# Designing a minibinder for Gar1, one edit at a time

The target is the H/ACA RNA-protein complex protein Gar1, from unclassified Candidatus Bathyarchaeota.

Target sequence: MLVPLKNSKKSQILRIAGKVFTISKQGRIIVKLEGPIPRLGLKVYDKNLRTIGFVVDVIGNVKSPYIVVRPFESKGLENIIGDSLYLKD

Starting binder: MSYVLDKVVEFAEELNKNFPEMSAEEAKALIEKELLKMKREFRARGYPAKVKIKGNTFYLYFSLDGGYKGRLEITVDGDDLYIEIEPIN

Predicted structure:
């Protein structure tokens, strides 16, 4: 017998995307993914809720995926290595 | 390290996951309790925070580093749960 499930979500919820693993030679932010694979184009938020870029690719293998983020600002990014980034999907 | 934002996001994710197994009254009681707890913990670490409750909507205003601020907004509407985390700058 199936019981109707309680509706637990109708709005986009900020979630942890993962930690910044490195910055690529082309200036992309590489994030070790900690949750579901996101859709491309999602905005990416930093630890201060600022939008810093958007998802342009998913790379790696099924066991250890990474997302590739194109930053709005291409300089000074090494400061965020190890920081959590966030998605709203 | 963004202690405040991680705690807020972790709570929102856990609430969203668990809400289908709760009554609306259980959810509202838990939300109030946990927002007040986060307010105390954030303030104890030097981060201003404020809780407001308006009907079935619960707010946590929180501070981040660098003068940035955010708001967690939760509405419990019968079997529906709405959660939003937004900057307030």
């Amino acid at each position: 017998m199936l019981v109707p499930l309680k509706n637990s979500k109708k709005s986009q919820i900020l979630r942890i995307a993962g930690k910044v693993f490195t910055i690529s030679k082309q200036g992309r932010i590489i994030v070790k993914l900690e949750g579901p694979i996101p859709r491309l184009g999602l905005k990416v938020y930093d630890k201060n809720l600022r939008t810093i870029g958007f998802v342009v690719d998913v790379i790696g293998n099924v066991k250890s995926p990474y997302i590739v983020v194109r930053p709005f600002e291409s300089k000074g990014l090494e400061n965020i290595i190890g920081d959590s980034l966030y998605l709203k999907d | 390290m963004s202690y405040v934002l991680d705690k807020v996001v972790e709570f929102a994710e856990e609430l969203n996951k668990n809400f289908p197994e709760m009554s609306a009254e259980e959810a509202k009681a838990l939300i109030e309790k946990e927002l007040l707890k986060m307010k105390r913990e954030f303030r104890a670490r030097g981060y201003p925070a404020k809780v407001k409750i308006k009907g079935n909507t619960f707010y946590l205003y929180f501070s981040l580093d660098g003068g940035y601020k955010g708001r967690l907004e939760i509405t419990v509407d019968g079997d529906d749960l709405y959660i939003e985390i937004e900057p307030i700058n």

Every structure and every effect on binding described here is a computer prediction, and none is a measurement.

## The binder's sheet and first helix

What does Y68D do on the binder's third strand? It gives a poorer predicted binder than the starting design. The edit trades a large aromatic ring for a short acidic side chain, but the model cannot place either version on Gar1 with confidence, so there are no contacts to explain the difference. Y68 stays.

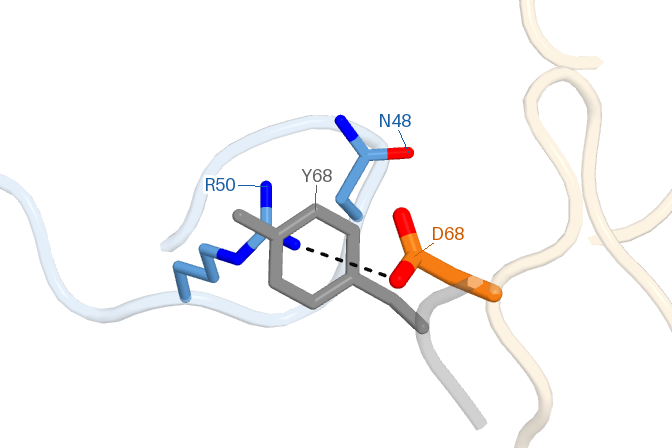
Y68D near Gar1's N48 and R50, with the old side chain in gray, the new one in orange and target residues in blue. Here and below, any dashes link polar atoms that lie close in one sampled model; the description keeps to bonds found in a majority of the models.

What about reversing a charge on the first helix, with E10R? This mutant is more likely to bind, by the model. Where the starting design has no reliable placement, this one settles onto the target, with R10 lying against Gar1's I16 and forming a salt bridge with its E34. Arginine suits that pair, offering a long hydrocarbon stem to the isoleucine and a positive tip to the acid, which the original glutamate may have repelled. The E10R mutant becomes the best design so far.

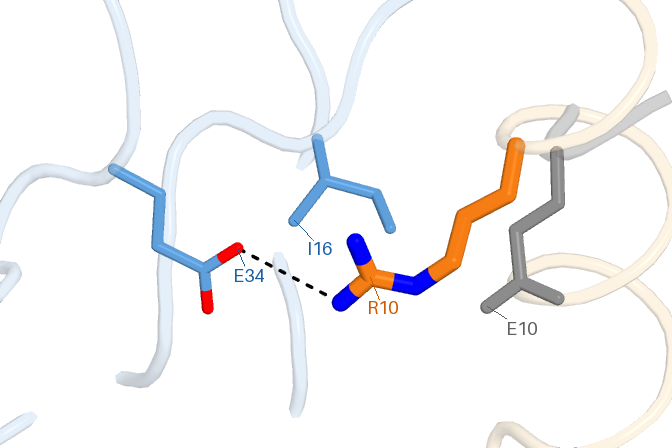
E10R beside I16 and E34 of the target.

Does it matter if D65Q removes a charge from the second strand? Predicted binding is about the same. Both residues make a backbone hydrogen bond to Gar1's N48, a contact that needs no particular side chain. The glutamine also rests against the target's K47, while the binder's E13 loses contact with the target's R15. The edit is not kept.

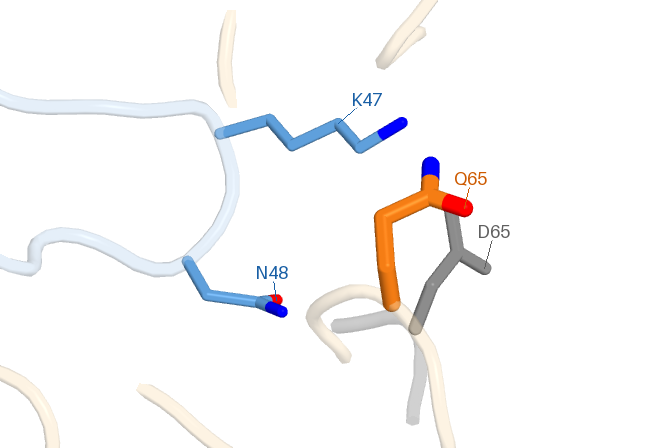
D65Q with Gar1's K47 and N48.

Next door on that strand, how does L64V fare? It is a far poorer predicted binder. L64 nestles against the target's N48 and L49, and with valine the model no longer finds a convincing arrangement for the complex. Valine is also hydrophobic and generally comfortable in strands, but it is a carbon shorter and branches closer to the backbone. The likely problem is reach, and the design keeps its leucine.

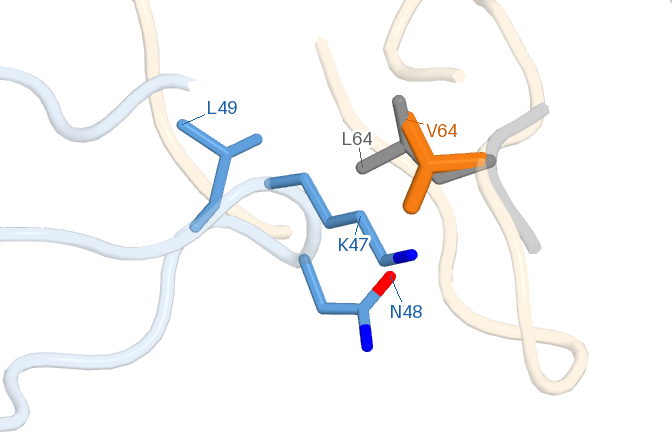
L64V alongside target residues K47, N48 and L49.

Back on the first helix, what comes of E13N? By the model, the mutant is far more likely to bind. E13 lies against Gar1's R15 and hydrogen bonds to the backbone of its I16, whereas N13 bonds to the backbone of its L14. Elsewhere, the binder's D65 gains packing and a salt bridge with the target's K47, although Y68 and I85 lose their contacts with the target's N48 and L49, respectively.

A short, neutral amide can both donate and accept hydrogen bonds, so it plausibly fits this stretch of target backbone better than a charged carboxylate does. E13N joins E10R in the best design so far.

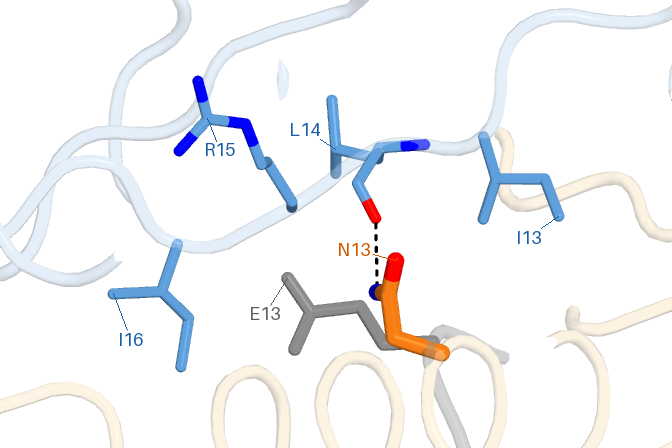
E13N next to Gar1's I13, L14, R15 and I16.

## Facing Gar1's loops around K6 and L49

What happens when P20D puts an acid into a binder loop? Predicted binding hardly moves. Proline only grazes the target's K6, while aspartate sits more fully against it, and the binder's N16 picks up a contact with the target's K10. An acid beside a lysine looks attractive, but no salt bridge appears, and contacts with flexible, exposed lysines may be worth little. P20 remains.

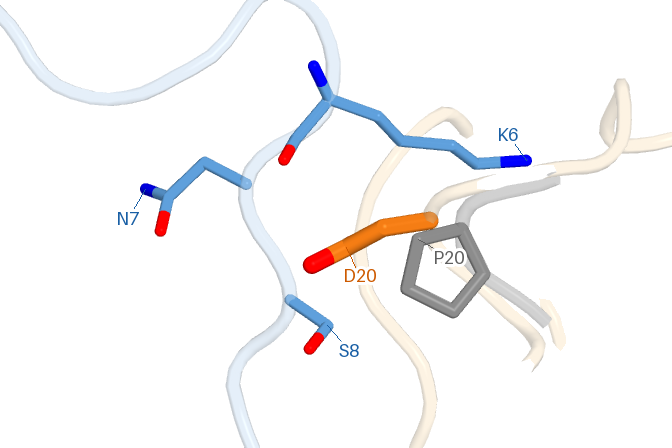
P20D by the target's K6, N7 and S8.

How does the second strand respond to a polar side chain, in L64Q? The result is a poorer predicted binder. Leucine's packing against Gar1's N48 and L49 gives way to a glancing touch on its K47. The neighboring binder residue, D65, loses its packing and salt bridge with that lysine and its backbone hydrogen bond to N48. A new hydrogen bond from the binder's S2 to the backbone of Gar1's S84 evidently does not compensate. Together with valine, glutamine suggests that this position needs both length and hydrophobic character, so L64 stays.

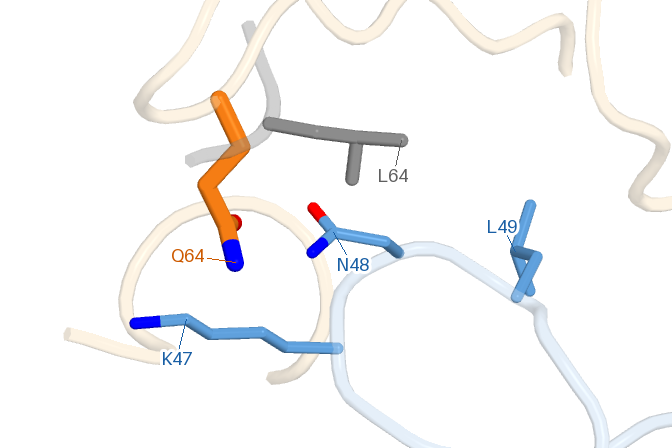
L64Q with K47, N48 and L49 of Gar1.

On the fourth strand, what is the effect of D80Q? The mutant is about as likely to bind as the best design so far, by the model. Aspartate just brushes the target's K6, and glutamine just brushes its N7. Swapping one marginal contact for another seems to count for little, and the edit is set aside.

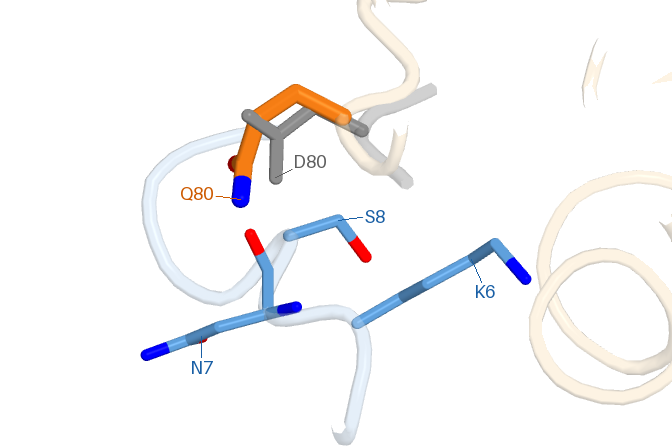
D80Q near Gar1's K6, N7 and S8.

Farther along the same strand, does P87A change anything? It makes neither a better nor a poorer predicted binder. Alanine rests on Gar1's L49 just as proline does, which suggests that a small nonpolar side chain is enough and the proline ring is dispensable. The design continues with P87.

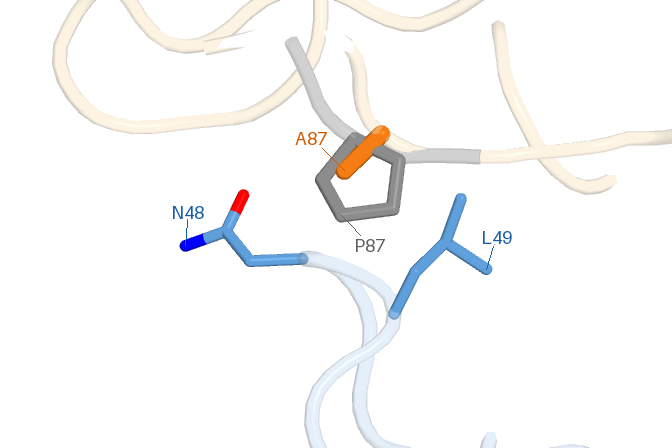
P87A beside the target's N48 and L49.

What if G66E adds a side chain to the loop after the second strand? This is a better predicted binder. Glycine has no lasting contact with Gar1, and glutamate only skims its N48. The larger changes are elsewhere: the binder's F62 and I85 now press against the target's L49, and Y68 against its N48, while D65 gives up its packing on the target's K47. Replacing a flexible glycine may steady the loop and help seat the sheet, so the benefit could be indirect. The best design so far is now E10R+E13N+G66E.

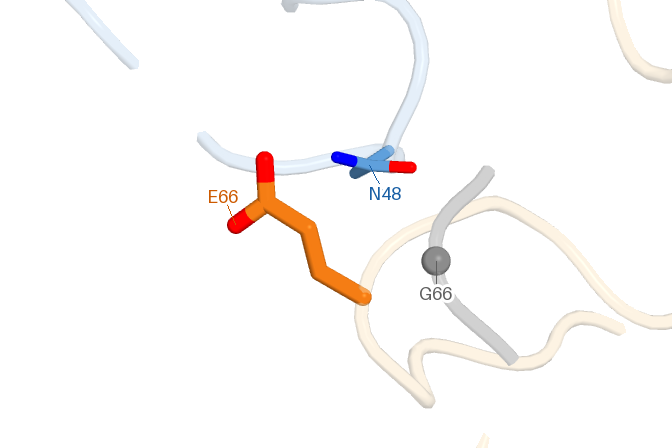
G66E with Gar1's N48.

## Across the sheet and out to the N-terminus

How does a charge reversal on the first strand, K50E, play out? The model finds the mutant no more or less likely to bind. Neither lysine nor glutamate makes a consistent contact with Gar1 here. Although the target site is rich in basic residues, adding negative charge away from it appears to achieve little. K50 is retained.

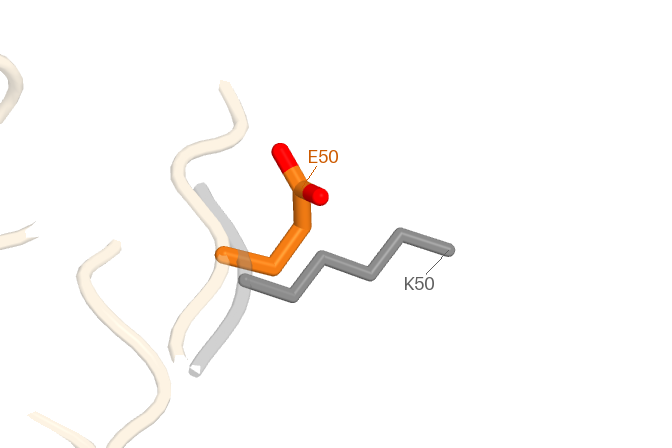
K50E, with no target residue close enough to be drawn.

Near the binder's N-terminus, what does the bulky S2W do? Predicted binding stays roughly level. Serine sits against Gar1's K47, whereas tryptophan finds no stable partner. Around it, the binder's Y3 gains contact with that lysine and a hydrogen bond to the target's D83, and N13 meets the target's I13. Meanwhile, the binder's D6 comes away from Gar1's I16, and Y68 loses a hydrogen bond to Gar1's R50. These gains and losses may simply cancel, and the edit is not carried forward.

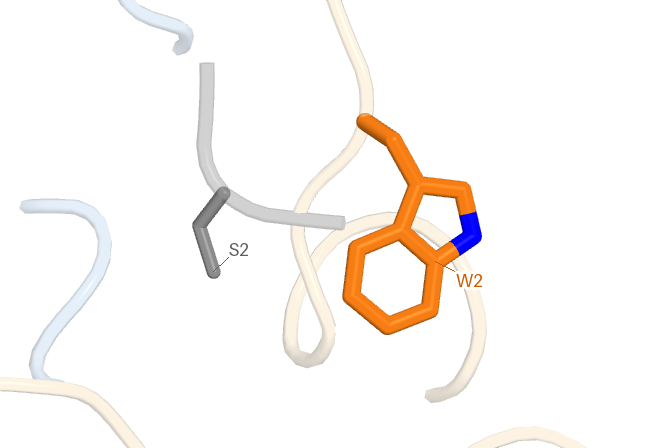
S2W, with the old binder laid onto the new pose and no target residue near enough to show.

What follows when Y68G removes a side chain from the third strand? The mutant is less likely to bind, by the model. Y68 lies against Gar1's N48 and R50 and hydrogen bonds to the arginine, and glycine keeps none of this. The binder also loses F62's contact with the target's L49 and E86's salt bridge with its K88, though D65 regains packing on its K47. Since aspartate also fares worse here, the tyrosine's broad ring, perhaps helped by its hydroxyl, seems to support this side of the interface. Y68 is kept.

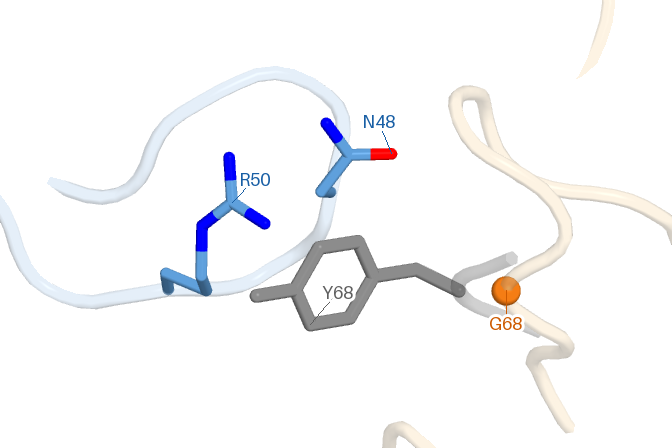
Y68G next to target residues N48 and R50.

At the very start of the chain, how does M1D compare? It yields a better predicted binder. Methionine makes a backbone hydrogen bond to Gar1's D83, while aspartate only lightly touches that residue and the target's K47. Its neighbors do more, however: the binder's S2 now also leans on Gar1's D83, and D6 forms a salt bridge with Gar1's K19. Aspartate often stabilizes the beginning of a helix, and may help position these residues that way. M1D is added to the best design so far.

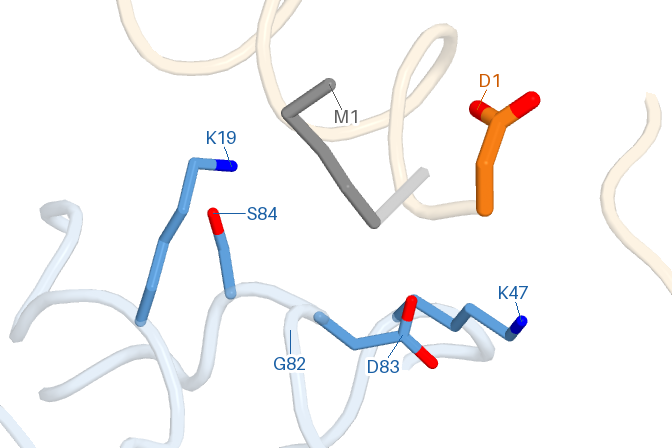
M1D among Gar1's K19, K47, G82, D83 and S84.

## The two ends of the first helix

In the loop beyond the helix, what does P20E bring? Predicted binding is essentially unchanged. In the current design, P20 makes a backbone hydrogen bond to the target's K6, whereas glutamate has only a faint contact with it. Like aspartate before it, the longer acid forms no salt bridge with the lysine, and proline stays in place.

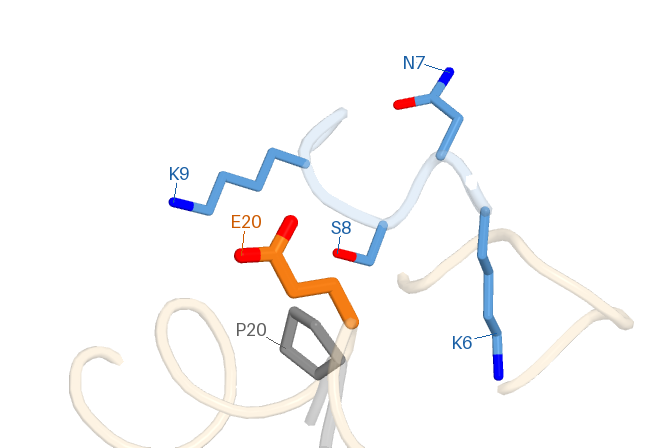
P20E by K6, N7, S8 and K9 of the target.

What happens when S2A takes away a single hydroxyl? The mutant is a poorer predicted binder. By now, S2 sits against Gar1's K47, D83 and S84 and hydrogen bonds to both the backbone and side chain of S84. Alanine keeps only the K47 contact. The binder's D6 also loses its salt bridge with Gar1's K19 and its backbone hydrogen bond to Gar1's Y86, and D65 loses its salt bridge with Gar1's K47.

The contrast with the harmless S2W probably comes down to context. That edit precedes M1D, in a design where serine lacks these hydrogen bonds and has less to lose. S2 is retained.

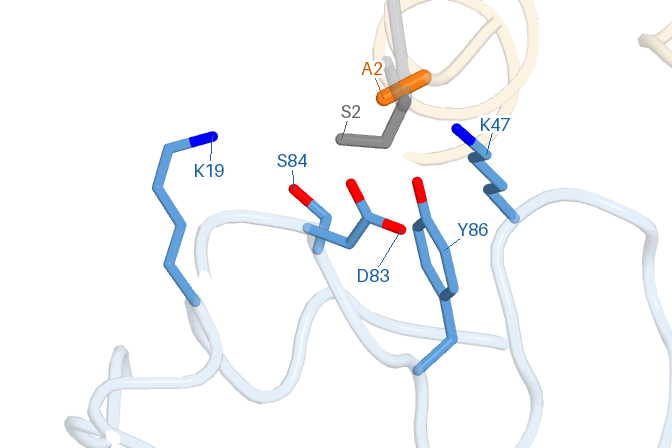
S2A with the target's K19, K47, D83, S84 and Y86.

Early in the helix, how does the larger hydrophobic side chain of L5F fare? By the model, this mutant is far less likely to bind. Phenylalanine keeps leucine's contacts with Gar1's K47, L49 and Y86, and even reaches its L14. But the binder's S2 no longer rests on the target's D83 and S84, and D6 loses its backbone hydrogen bond to the target's Y86. The rigid ring may act as a wedge, touching more of Gar1 while lifting its neighbors away. The binder keeps L5.

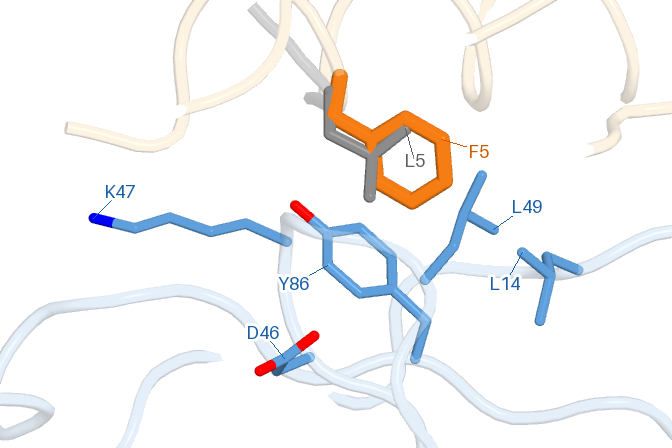
L5F amid Gar1's L14, D46, K47, L49 and Y86.

Does a small polar residue in the loop, P20S, make a difference? It is about as good a predicted binder as the best design so far. Proline's backbone hydrogen bond to Gar1's K6 is replaced by a passing touch. With aspartate, glutamate and serine all behaving much like proline, this position seems to have little influence, and the edit is left out.

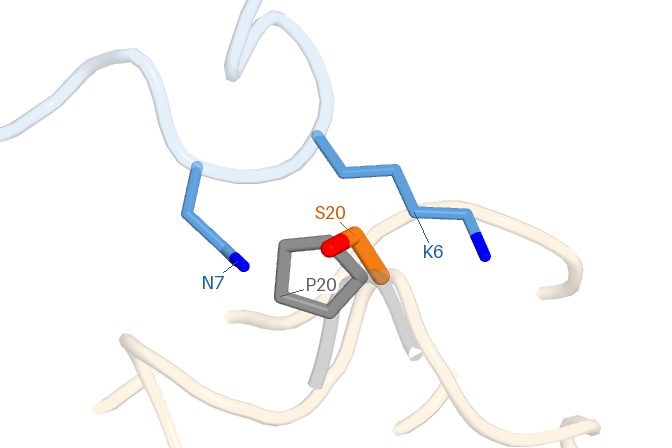
P20S near the target's K6 and N7.

## What Gar1 wants from a binder

The best design overall carries M1D+E10R+E13N+G66E. It is a far better predicted binder than the start, and its interface is modelled with confidence.

Final sequence: DSYVLDKVVRFANELNKNFPEMSAEEAKALIEKELLKMKREFRARGYPAKVKIKGNTFYLYFSLDEGYKGRLEITVDGDDLYIEIEPIN

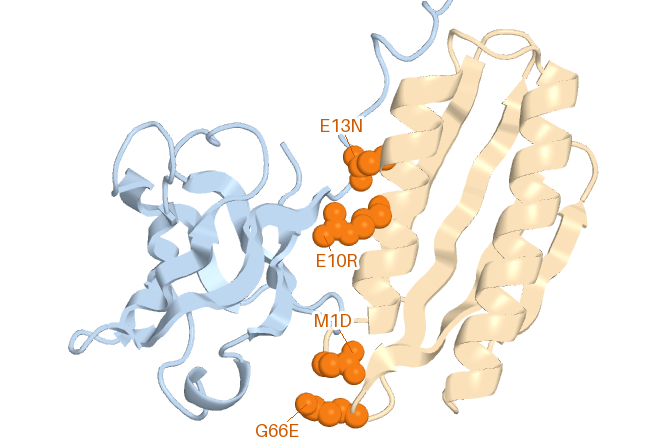
The whole final complex, with Gar1 in pale blue, the binder in pale orange and the side chains that differ from the start as orange spheres.

Along the binder's first helix, the predictions favor arginine at position 10, to cover Gar1's I16 and pair with its E34, and asparagine at 13, to bond to the backbone of its L14. Glutamate does worse at both. Position 5 favors leucine over the bulkier phenylalanine. At the N-terminus, the preferred combination is aspartate at 1 and serine at 2, with the serine bonding to Gar1's S84 and the nearby D6 engaging its K19, S84 and Y86.

On the sheet, the predictions favor a nonpolar surface around Gar1's L49, supplied by the binder's F62, L64, I85 and P87. Position 64 appears to need leucine's reach and hydrophobicity, and position 68 does best with a tyrosine against the target's N48 and R50. Between them, D65 pairs with Gar1's K47, and glutamate is preferred to glycine at 66. The edits tried at 20, 50, 80 and 87 make little difference.

The predictions argue against shortening L64 or making it polar, stripping the ring from Y68, enlarging the binder's L5, and removing the S2 hydroxyl once it is engaged. Several of these edits also cost contacts elsewhere, so a side chain is best judged together with what happens to its neighbors.